# Side-chain substitutions in a nanobody designed against a bacterial SRPBCC protein

The starting design was a 126-residue nanobody modelled against a bacterial SRPBCC domain-containing protein. All structures and outcomes here were computed, not measured.

Target sequence: MKNSHRNSALKIVRKFDVAPEKVFDAFTKPEAMRVWWTSDTEFDIDLKVGGQWTITREENDMTLTMTGEYLEVDPPHRLKYTIAMPQFSPNSDVIMIDIKPDRKGCVVTFVQTGKDIAAELHELPEGAVSESEKGWQQGFDLMAAAWKNKQE

Starting nanobody: EVQLVESGGGLVQPGGSLRLSCAASGRSISRSILAWYRQAPGKGRELVAGIDSDGSTKYADSVKGRFTISRDNAKNTLYLQMNSLRPEDTAVYYCAALLPKGPLVIAGYLSDYDYWGQGTLVTVSS

Modelled complex:
């Protein structure tokens, strides 16, 4: 029996008070992505299996780029894609997002696997939260805040 | 947590050379964007040179052809070779590291580097 002690994958589970479609759009449609990306972010998205996506932001002498390829596109419940940040690594990881209805909202399961996240988690001091988890959770927090303001 | 410590600064005559080092500890910086910045008296901090993990470099126009940024991931160390130094290169030099993050929802008006060193003084004078 193996002990549950060292993660080689990043897993995040979040509940939202919006329909699955709203979450799916926030990962795939530029206008919906604006709820959690800065206004100067450029999106180039070809949303289909085999399609490429690129997100680019210029900030203070840096070009920050994320890019990848869609592997599964099953709106509104499932999205799977590769993710690379070439300025940090030549490798690609895989993101899987599963969105299940839960009463009037949904439960989102986010999983990142691959060499880069595994190396990041392996180097992590005991008890610490990875920079990747902090970043994704910030994005989820921004989504939640934006959607909370729409309920009156 | 990452700690960055610069060394190699000092007093040098115009036309001379210095090699700055930035030793990192706590975590590997091999998957980091690394940079050297400098701040002259009475001026703002400015980029000198940057290097990402795929080997791409950039330089401020004022140092192109004279300065070379490099990294040694095995030693967890960033370097700046400074040749043909001029009095206007006098400044405190800082190393900086930006670690990988999730969806690049990097909030804030600045894509501030995550970690900064305390700086090393370079004085170029006769």
């Amino acid at each position: 029996m193996k002990n549950s002690h060292r993660n080689s994958a990043l897993k995040i589970v979040r509940k939202f008070d919006v329909a699955p479609e709203k979450v799916f759009d926030a990962f795939t449609k530029p206008e919906a992505m604006r709820v959690w990306w800065t206004s100067d972010t450029e999106f180039d998205i070809d949303l289909k299996v085999g399609g490429q996506w690129t997100i680019t932001r210029e900030e203070n002498d840096m070009t920050l780029t994320m890019t990848g390829e869609y592997l599964e596109v099953d709106p509104p419940h499932r999205l799977k894609y590769t993710i690379a940040m070439p300025q940090f690594s030549p490798n690609s990881d895989v993101i899987m997002i599963d969105i299940k209805p839960d009463r009037k909202g949904c439960v989102v399961t986010f999983v990142q696997t691959g060499k880069d996240i595994a190396a990041e988690l392996h180097e992590l001091p005991e008890g610490a939260v990875s920079e990747s988890e902090k970043g994704w959770q910030q994005g989820f927090d921004l989504m939640a805040a934006a959607w909370k303001n729409k309920q009156e | 947590e990452v700690q960055l410590v610069e060394s190699g600064g000092g007093l040098v005559q115009p036309g001379g050379s210095l090699r700055l080092s930035c030793a990192a500890s706590g975590r590997s910086i091999s998957r980091s964007i690394l940079a050297w910045y400098r701040q002259a008296p009475g001026k703002g901090r400015e980029l000198v040179a940057g290097i990402d993990s795929d080997g791409s470099t950039k330089y401020a126009d004022s140092v192109k052809g004279r300065f070379t940024i490099s990294r040694d991931n095995a030693k967890n160390t960033l370097y700046l070779q400074m040749n043909s130094l001029r009095p206007e290169d006098t400044a405190v030099y800082y190393c900086a590291a930006l670690l990988p993050k999730g969806p690049l929802v990097i909030a804030g008006y600045l894509s501030d580097y995550d970690y900064w060193g305390q700086g090393t003084l370079v004085t170029v004078s006769s």

Residues are numbered sequentially along each chain, not by an antibody scheme. The nanobody's third binding loop, CDR3, lay across hydrophobic target residues including Trp36, Trp37, Met85 and Trp136. CDR1 and CDR2 met the target loop carrying Gln87 and Phe88.

1. The first candidate changed binder Ser32 to Thr, Leu98 to Val and Tyr109 to Pro. Ser32 had grazed target Phe88, Leu98 lay against Met62 and Phe88, and Tyr109 had no steady partner. The predicted grip was about as firm as the start's, so the start was kept. Val98 reached both of leucine's partners, while binder Leu110 picked up target Arg57.

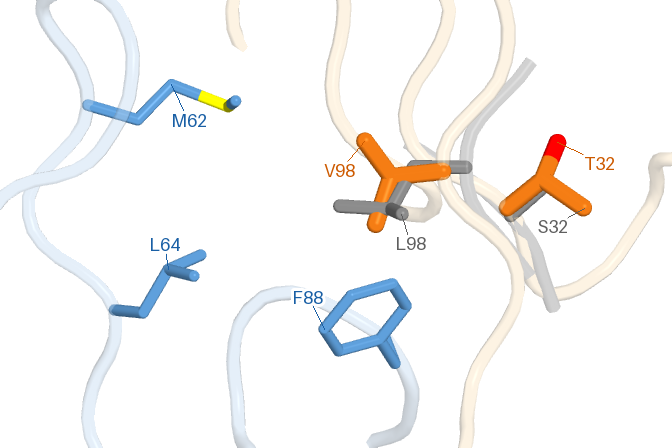
Leu98 to Val and Ser32 to Thr, with old side chains gray, new ones orange, and target Met62, Leu64 and Phe88 blue. Dashes in these pictures mark polar contacts in a single prediction; the text counts only contacts that most of the models share.

2. Binder Leu98 to Ile altered only the CDR3 contact with target Met62 and Phe88. Relative to the start, it made an equivalent predicted binder and was set aside. Ile98 kept Phe88, but both it and binder Tyr113 lost Met62, suggesting some slack around that methionine.

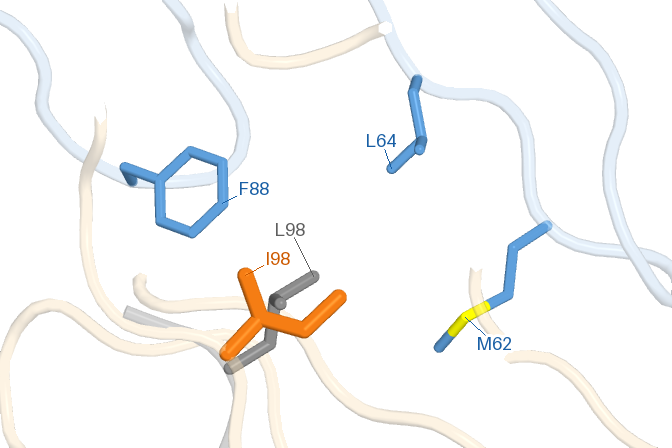
Leu98 to Ile beside target Met62, Leu64 and Phe88.

3. Binder Ser53 to Leu in CDR2 came with Lys101 to Ser and Pro103 to Gly in CDR3. Ser53 had hydrogen-bonded to the target backbone from Gln87 to Ser89, Lys101 made only glancing contacts, and Pro103 rested on Gly135 and Trp136. This was probably a far worse binder, and it was dropped. It could not be placed reliably, so contacts cannot explain the loss, though leucine lacks serine's hydroxyl and glycine can loosen a loop.

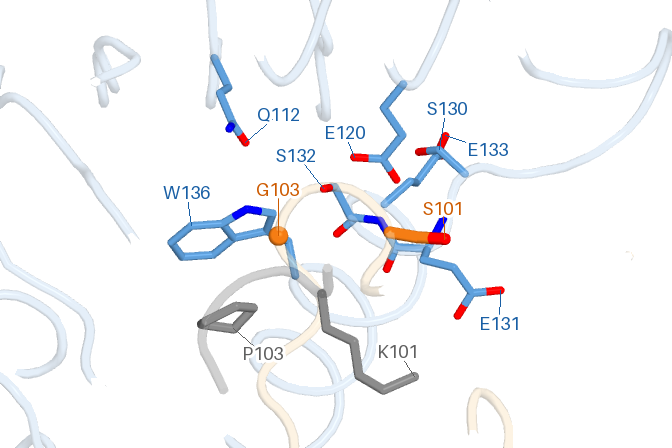
Pro103 to Gly and Lys101 to Ser, laid onto the earlier pose near target Glu131, Ser132 and Trp136.

4. Binder Val105 to Met lengthened a CDR3 side chain touching target Trp36 and Trp37. The candidate was predicted to grip about as firmly as the start, which stayed in place. Methionine lay against target Leu64 instead, apparently trading one hydrophobic contact for another.

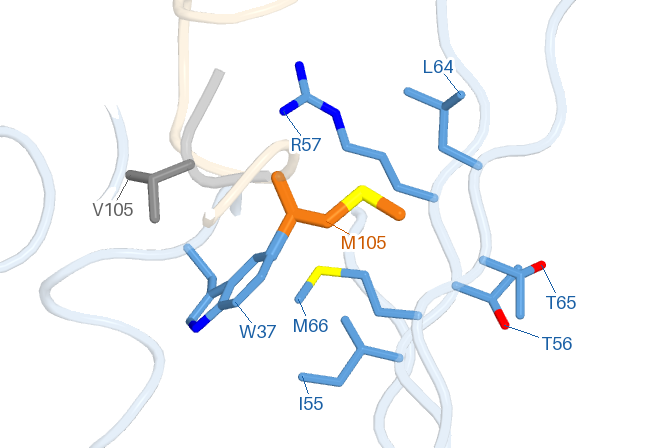
Val105 to Met near target Trp37, Arg57 and Leu64.

5. Binder Ile106 to Leu changed a CDR3 residue whose backbone hydrogen-bonded to target Arg57. Computed binding was equivalent, and the substitution was not kept. The bond survived, as a main-chain bond often can, and binder Pro103 added a contact with target Ser132.

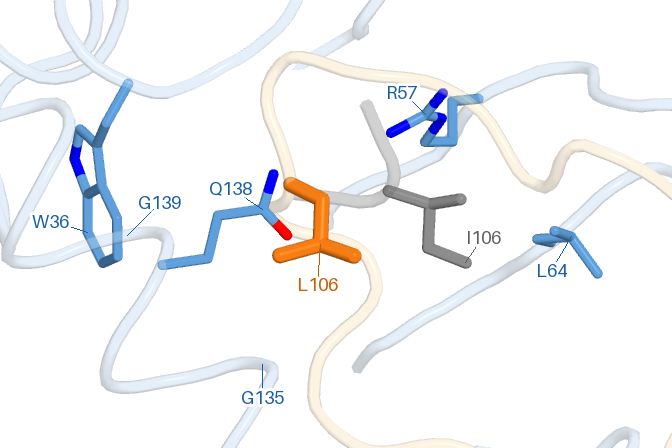
Ile106 to Leu near target Trp36, Arg57 and Leu64.

6. Binder Pro103 to Tyr put an aromatic ring where proline met the target helix at Gly135 and Trp136. The change was probably neutral, leaving the start in front. Tyrosine kept those partners, added Trp36, Trp37 and Gly139, and hydrogen-bonded to the Trp36 backbone. The contacts do not explain why this brought no gain.

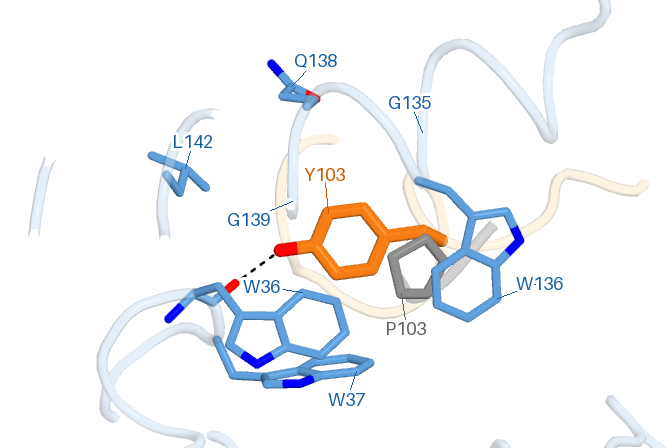
Pro103 to Tyr among target Trp36, Trp37, Gly135 and Trp136.

7. Binder Tyr113 to Ile removed a ring that leaned on target Met62 from late in CDR3. The modelled grip was about as firm, and the start was retained. Isoleucine only brushed Met62, but framework Tyr37 gained a hydrogen bond to the target's Asn60 backbone, perhaps compensating.

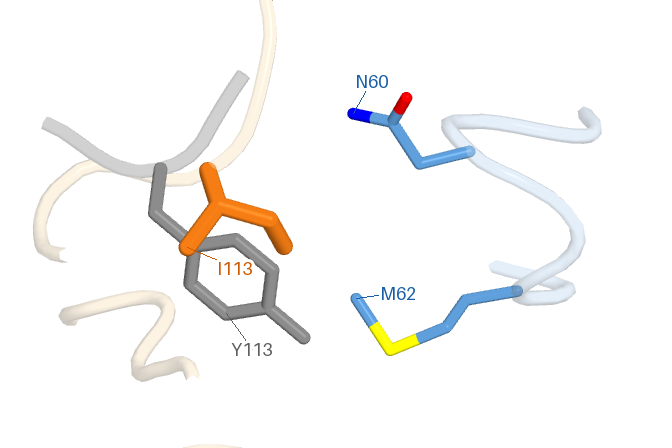
Tyr113 to Ile beside target Asn60 and Met62.

8. This candidate combined binder Arg31 to Asn, Pro103 to Phe and Leu104 to Thr. Arg31 in CDR1 had formed a salt bridge with target Asp116, Pro103 met Gly135 and Trp136, and Leu104 sat among Trp37, Leu64, Met66 and Met85. Predicted binding matched the start's, and none was kept. Asn31 now touched target Phe88, Thr104 moved to Glu131, and Phe103 reached Met66, Ile83 and Trp136. The ring may have taken over part of leucine's hydrophobic role.

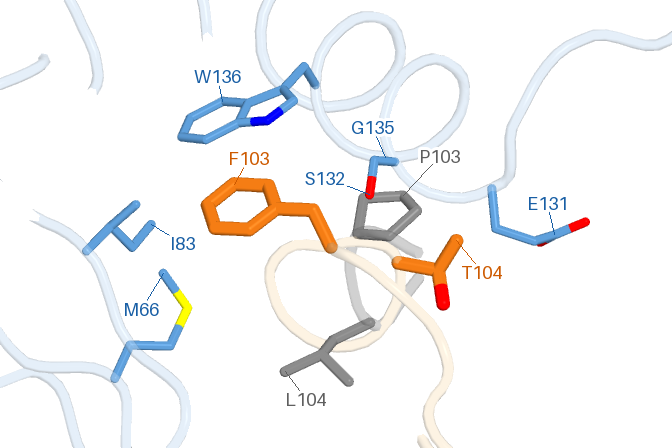
Pro103 to Phe and Leu104 to Thr near target Met66, Glu131 and Trp136, with the old binder laid onto the new pose.

9. Binder Ile33 to Thr in CDR1 accompanied Leu99 to Tyr and Ala107 to Gly in CDR3. Ile33 had pressed against target Gln87 and Phe88, while Leu99 skimmed Phe88 and Ala107 skimmed Gln138. The result was probably a worse binder and was discarded. No dependable binding geometry emerged. A more polar residue beside Phe88 may have hurt, but the three effects cannot be separated.

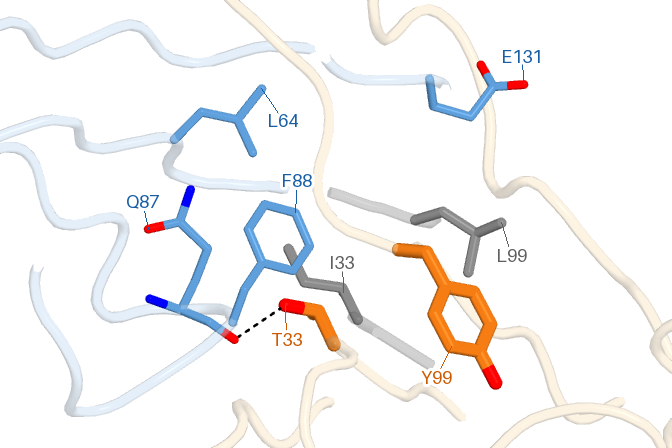
Ile33 to Thr and Leu99 to Tyr near target Gln87 and Phe88.

10. Binder Ile33 to Val trimmed one carbon from the side chain against target Gln87 and Phe88. It yielded a candidate expected to hold on as firmly as the start, still the best design so far. Valine kept both partners and added Met62, so a smaller hydrophobic group seemed sufficient.

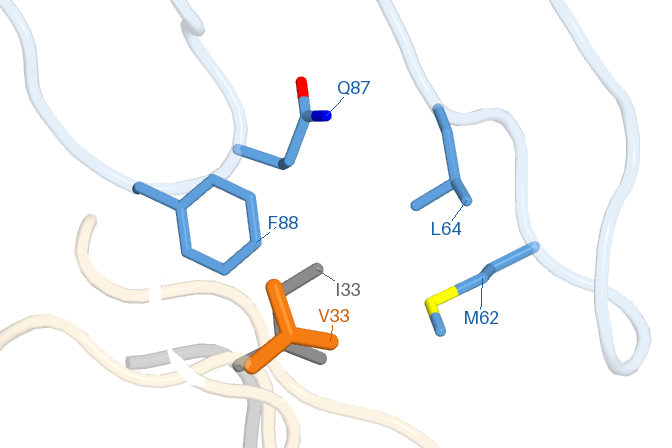
Ile33 to Val beside target Met62, Gln87 and Phe88.

11. Binder Ala107 to Met extended a CDR3 residue that had scarcely reached target Gln138. Relative to the start, it made a better predicted binder and was carried forward. Methionine settled against target Trp37 and Gly135, its long, flexible side chain probably covering nonpolar surface beyond alanine's reach. Elsewhere, binder Arg27 gained a salt bridge with target Glu123, and binder Pro103 and Val105 met target Ser132 and Met85, respectively.

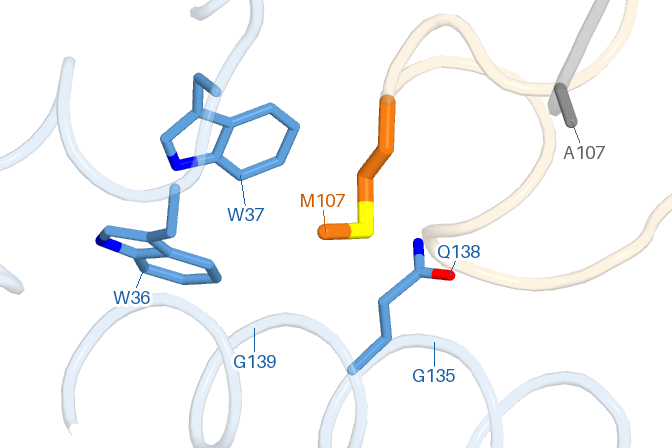
Ala107 to Met near target Trp36, Trp37 and Gly135, with the old binder laid onto the new pose.

12. The Met107 design then received Ser53 to Ala, Pro100 to Trp and Leu110 to Gly. Ser53 had hydrogen-bonded to the target backbone at Gln87 and Phe88. In CDR3, Pro100 touched target Phe88 and Leu110 grazed Glu59. This was probably a better binder, and all three substitutions joined the best design so far. Trp100 spread across target Met85, Phe88, Asp116 and Glu120, hydrogen-bonding to the last. Ala53 kept the main-chain bond to Gln87, Gly110 had no lasting contact, and the Arg27 salt bridge disappeared. Tryptophan's broad ring and NH plausibly suited this partly greasy, partly acidic patch, though the gain belonged to the trio.

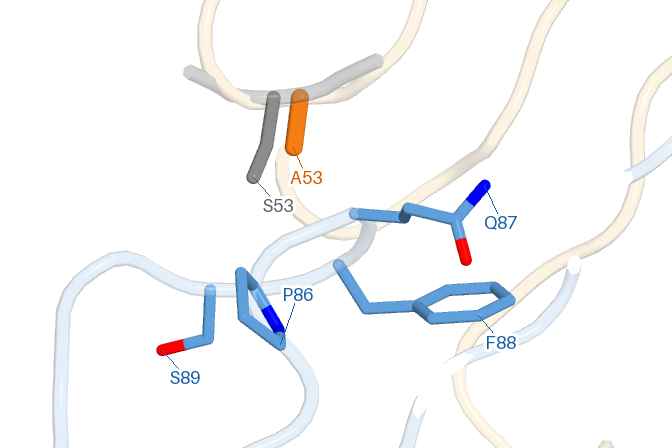
Ser53 to Ala beside target Gln87, Phe88 and Ser89.

13. Binder Trp100 to Gly removed the side chain spanning target Met85, Phe88, Asp116 and Glu120. Compared with the best design so far, the predicted grip was weaker, so tryptophan stayed. Glycine made only faint contact with Phe88 and no bond to Glu120. This lone substitution supported the idea that the ring's packing and hydrogen bond mattered.

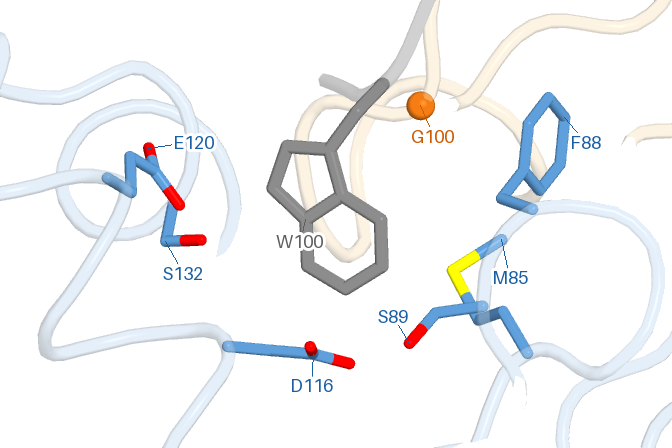
Trp100 to Gly near target Met85, Phe88, Asp116 and Glu120.

14. Binder Arg31 to Trp, Gly102 to Trp and Met107 to Tyr introduced three aromatic residues. Arg31 by now paired with target Glu123, Gly102 lightly touched Met85, Glu120 and Ser132, and Met107 lay on Trp36, Trp37 and Gly135. The candidate was a far poorer binder in the prediction and was dropped. Trp31 met the target's Phe88 loop, Trp102 reached Ile83 and Gln112, and Tyr107 hydrogen-bonded to Gln138. However, the salt bridge went, as did the bond from binder Trp100 to target Glu120. The added bulk may have displaced an already well-fitted loop.

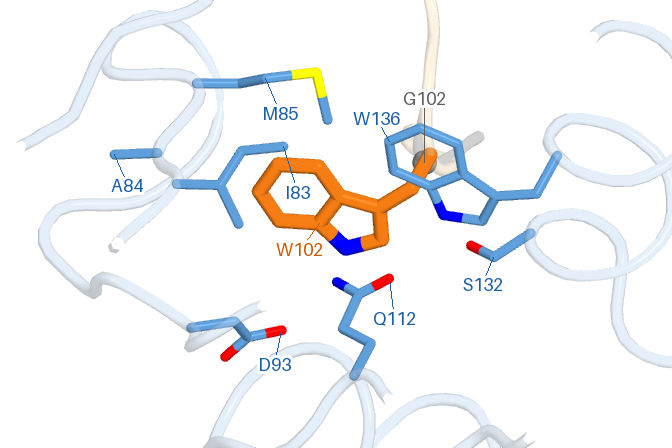
Gly102 to Trp among target Ile83, Met85, Gln112 and Ser132.

15. Binder Trp100 to Ser, Lys101 to Glu and Pro103 to Leu reworked CDR3. Trp100 had covered the patch around target Phe88 and Glu120, Lys101 touched Glu131, and Pro103 met Ser132, Gly135 and Trp136. This was probably a far worse binder and was not kept. Ser100 hardly reached Phe88, Leu103 swapped Ser132 for Met66, and Glu101 sat close to target Glu120. Charge repulsion may have compounded the loss of the ring.

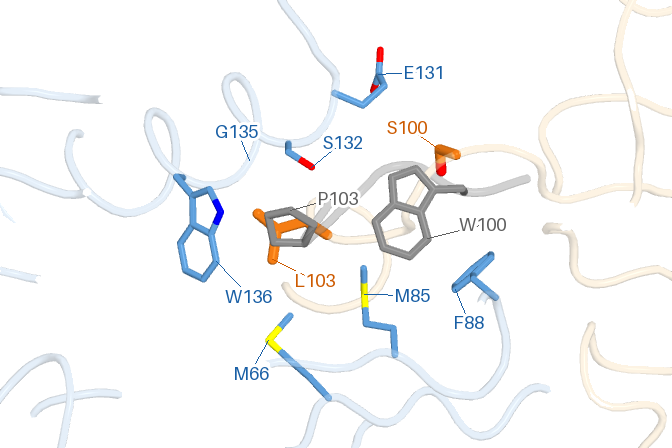
Pro103 to Leu and Trp100 to Ser near target Met66, Phe88 and Trp136.

16. Binder Trp100 to His came with Pro103 to Phe and Ile106 to Trp. Trp100 had bonded to target Glu120, Pro103 lay on the Trp136 helix, and Ile106 nestled among Trp37, Ile55, Leu64, Thr65 and Met66. The computed grip was less firm than that of the best design so far, which stood. His100 kept target Met85 and Phe88 but lost Asp116 and Glu120. Phe103 and Trp106 both reached target Trp37, while binder Met107 lost Gly135. A shorter reach at position 100, crowding, or both could be responsible.

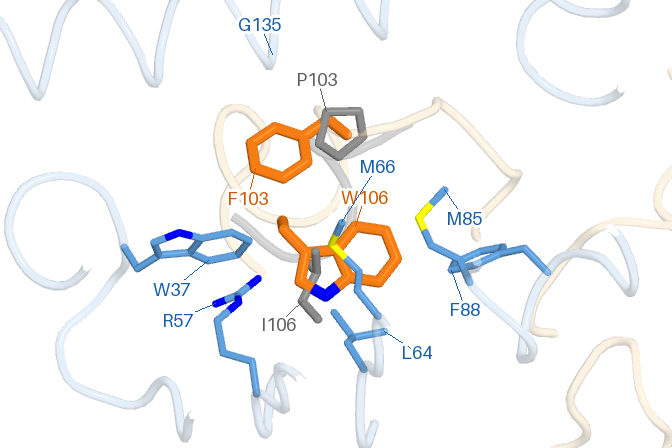
Ile106 to Trp and Pro103 to Phe near target Trp37, Leu64, Met66 and Met85.

The best design overall was candidate 12, carrying Ser53 to Ala, Pro100 to Trp, Ala107 to Met and Leu110 to Gly. It was predicted to bind far better than the start, with a confidently modelled interface.

Final nanobody: EVQLVESGGGLVQPGGSLRLSCAASGRSISRSILAWYRQAPGKGRELVAGIDADGSTKYADSVKGRFTISRDNAKNTLYLQMNSLRPEDTAVYYCAALLWKGPLVIMGYGSDYDYWGQGTLVTVSS

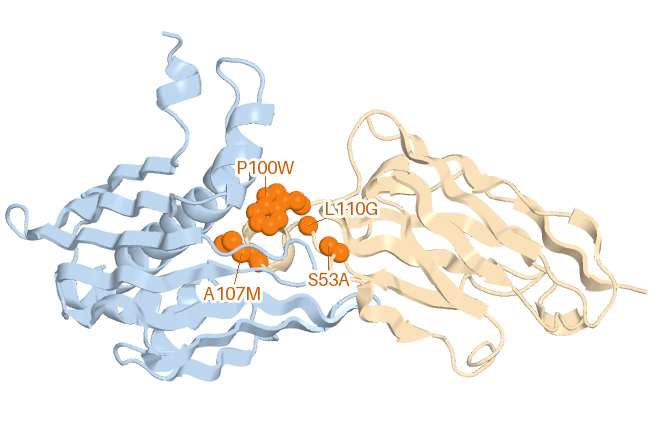
The final complex, with the target pale blue, the binder pale orange and side chains that differ from the start as orange spheres.

For this target, the predictions favored a largely hydrophobic CDR3 with bulk in particular places. Binder position 100 did best with tryptophan, which could cover target Met85 and Phe88 while bonding to Glu120. Position 107 benefited from a long, flexible nonpolar side chain against target Trp37 and Gly135. Between them, binder Pro103 lay on the Trp136 helix and Ile106 covered the strands around target Leu64.

Around target Gln87 and Phe88, the models favored aliphatic side chains at binder positions 33 and 98, and a small residue at 53 that preserved the backbone hydrogen bond. Hydrophobic swaps at 33, 98, 105, 106 and 113 made little predicted difference in the starting design. The predictions argued against shrinking Trp100 and, less certainly because those changes came in groups, against an acidic residue near target Glu120 or several extra aromatic rings at once.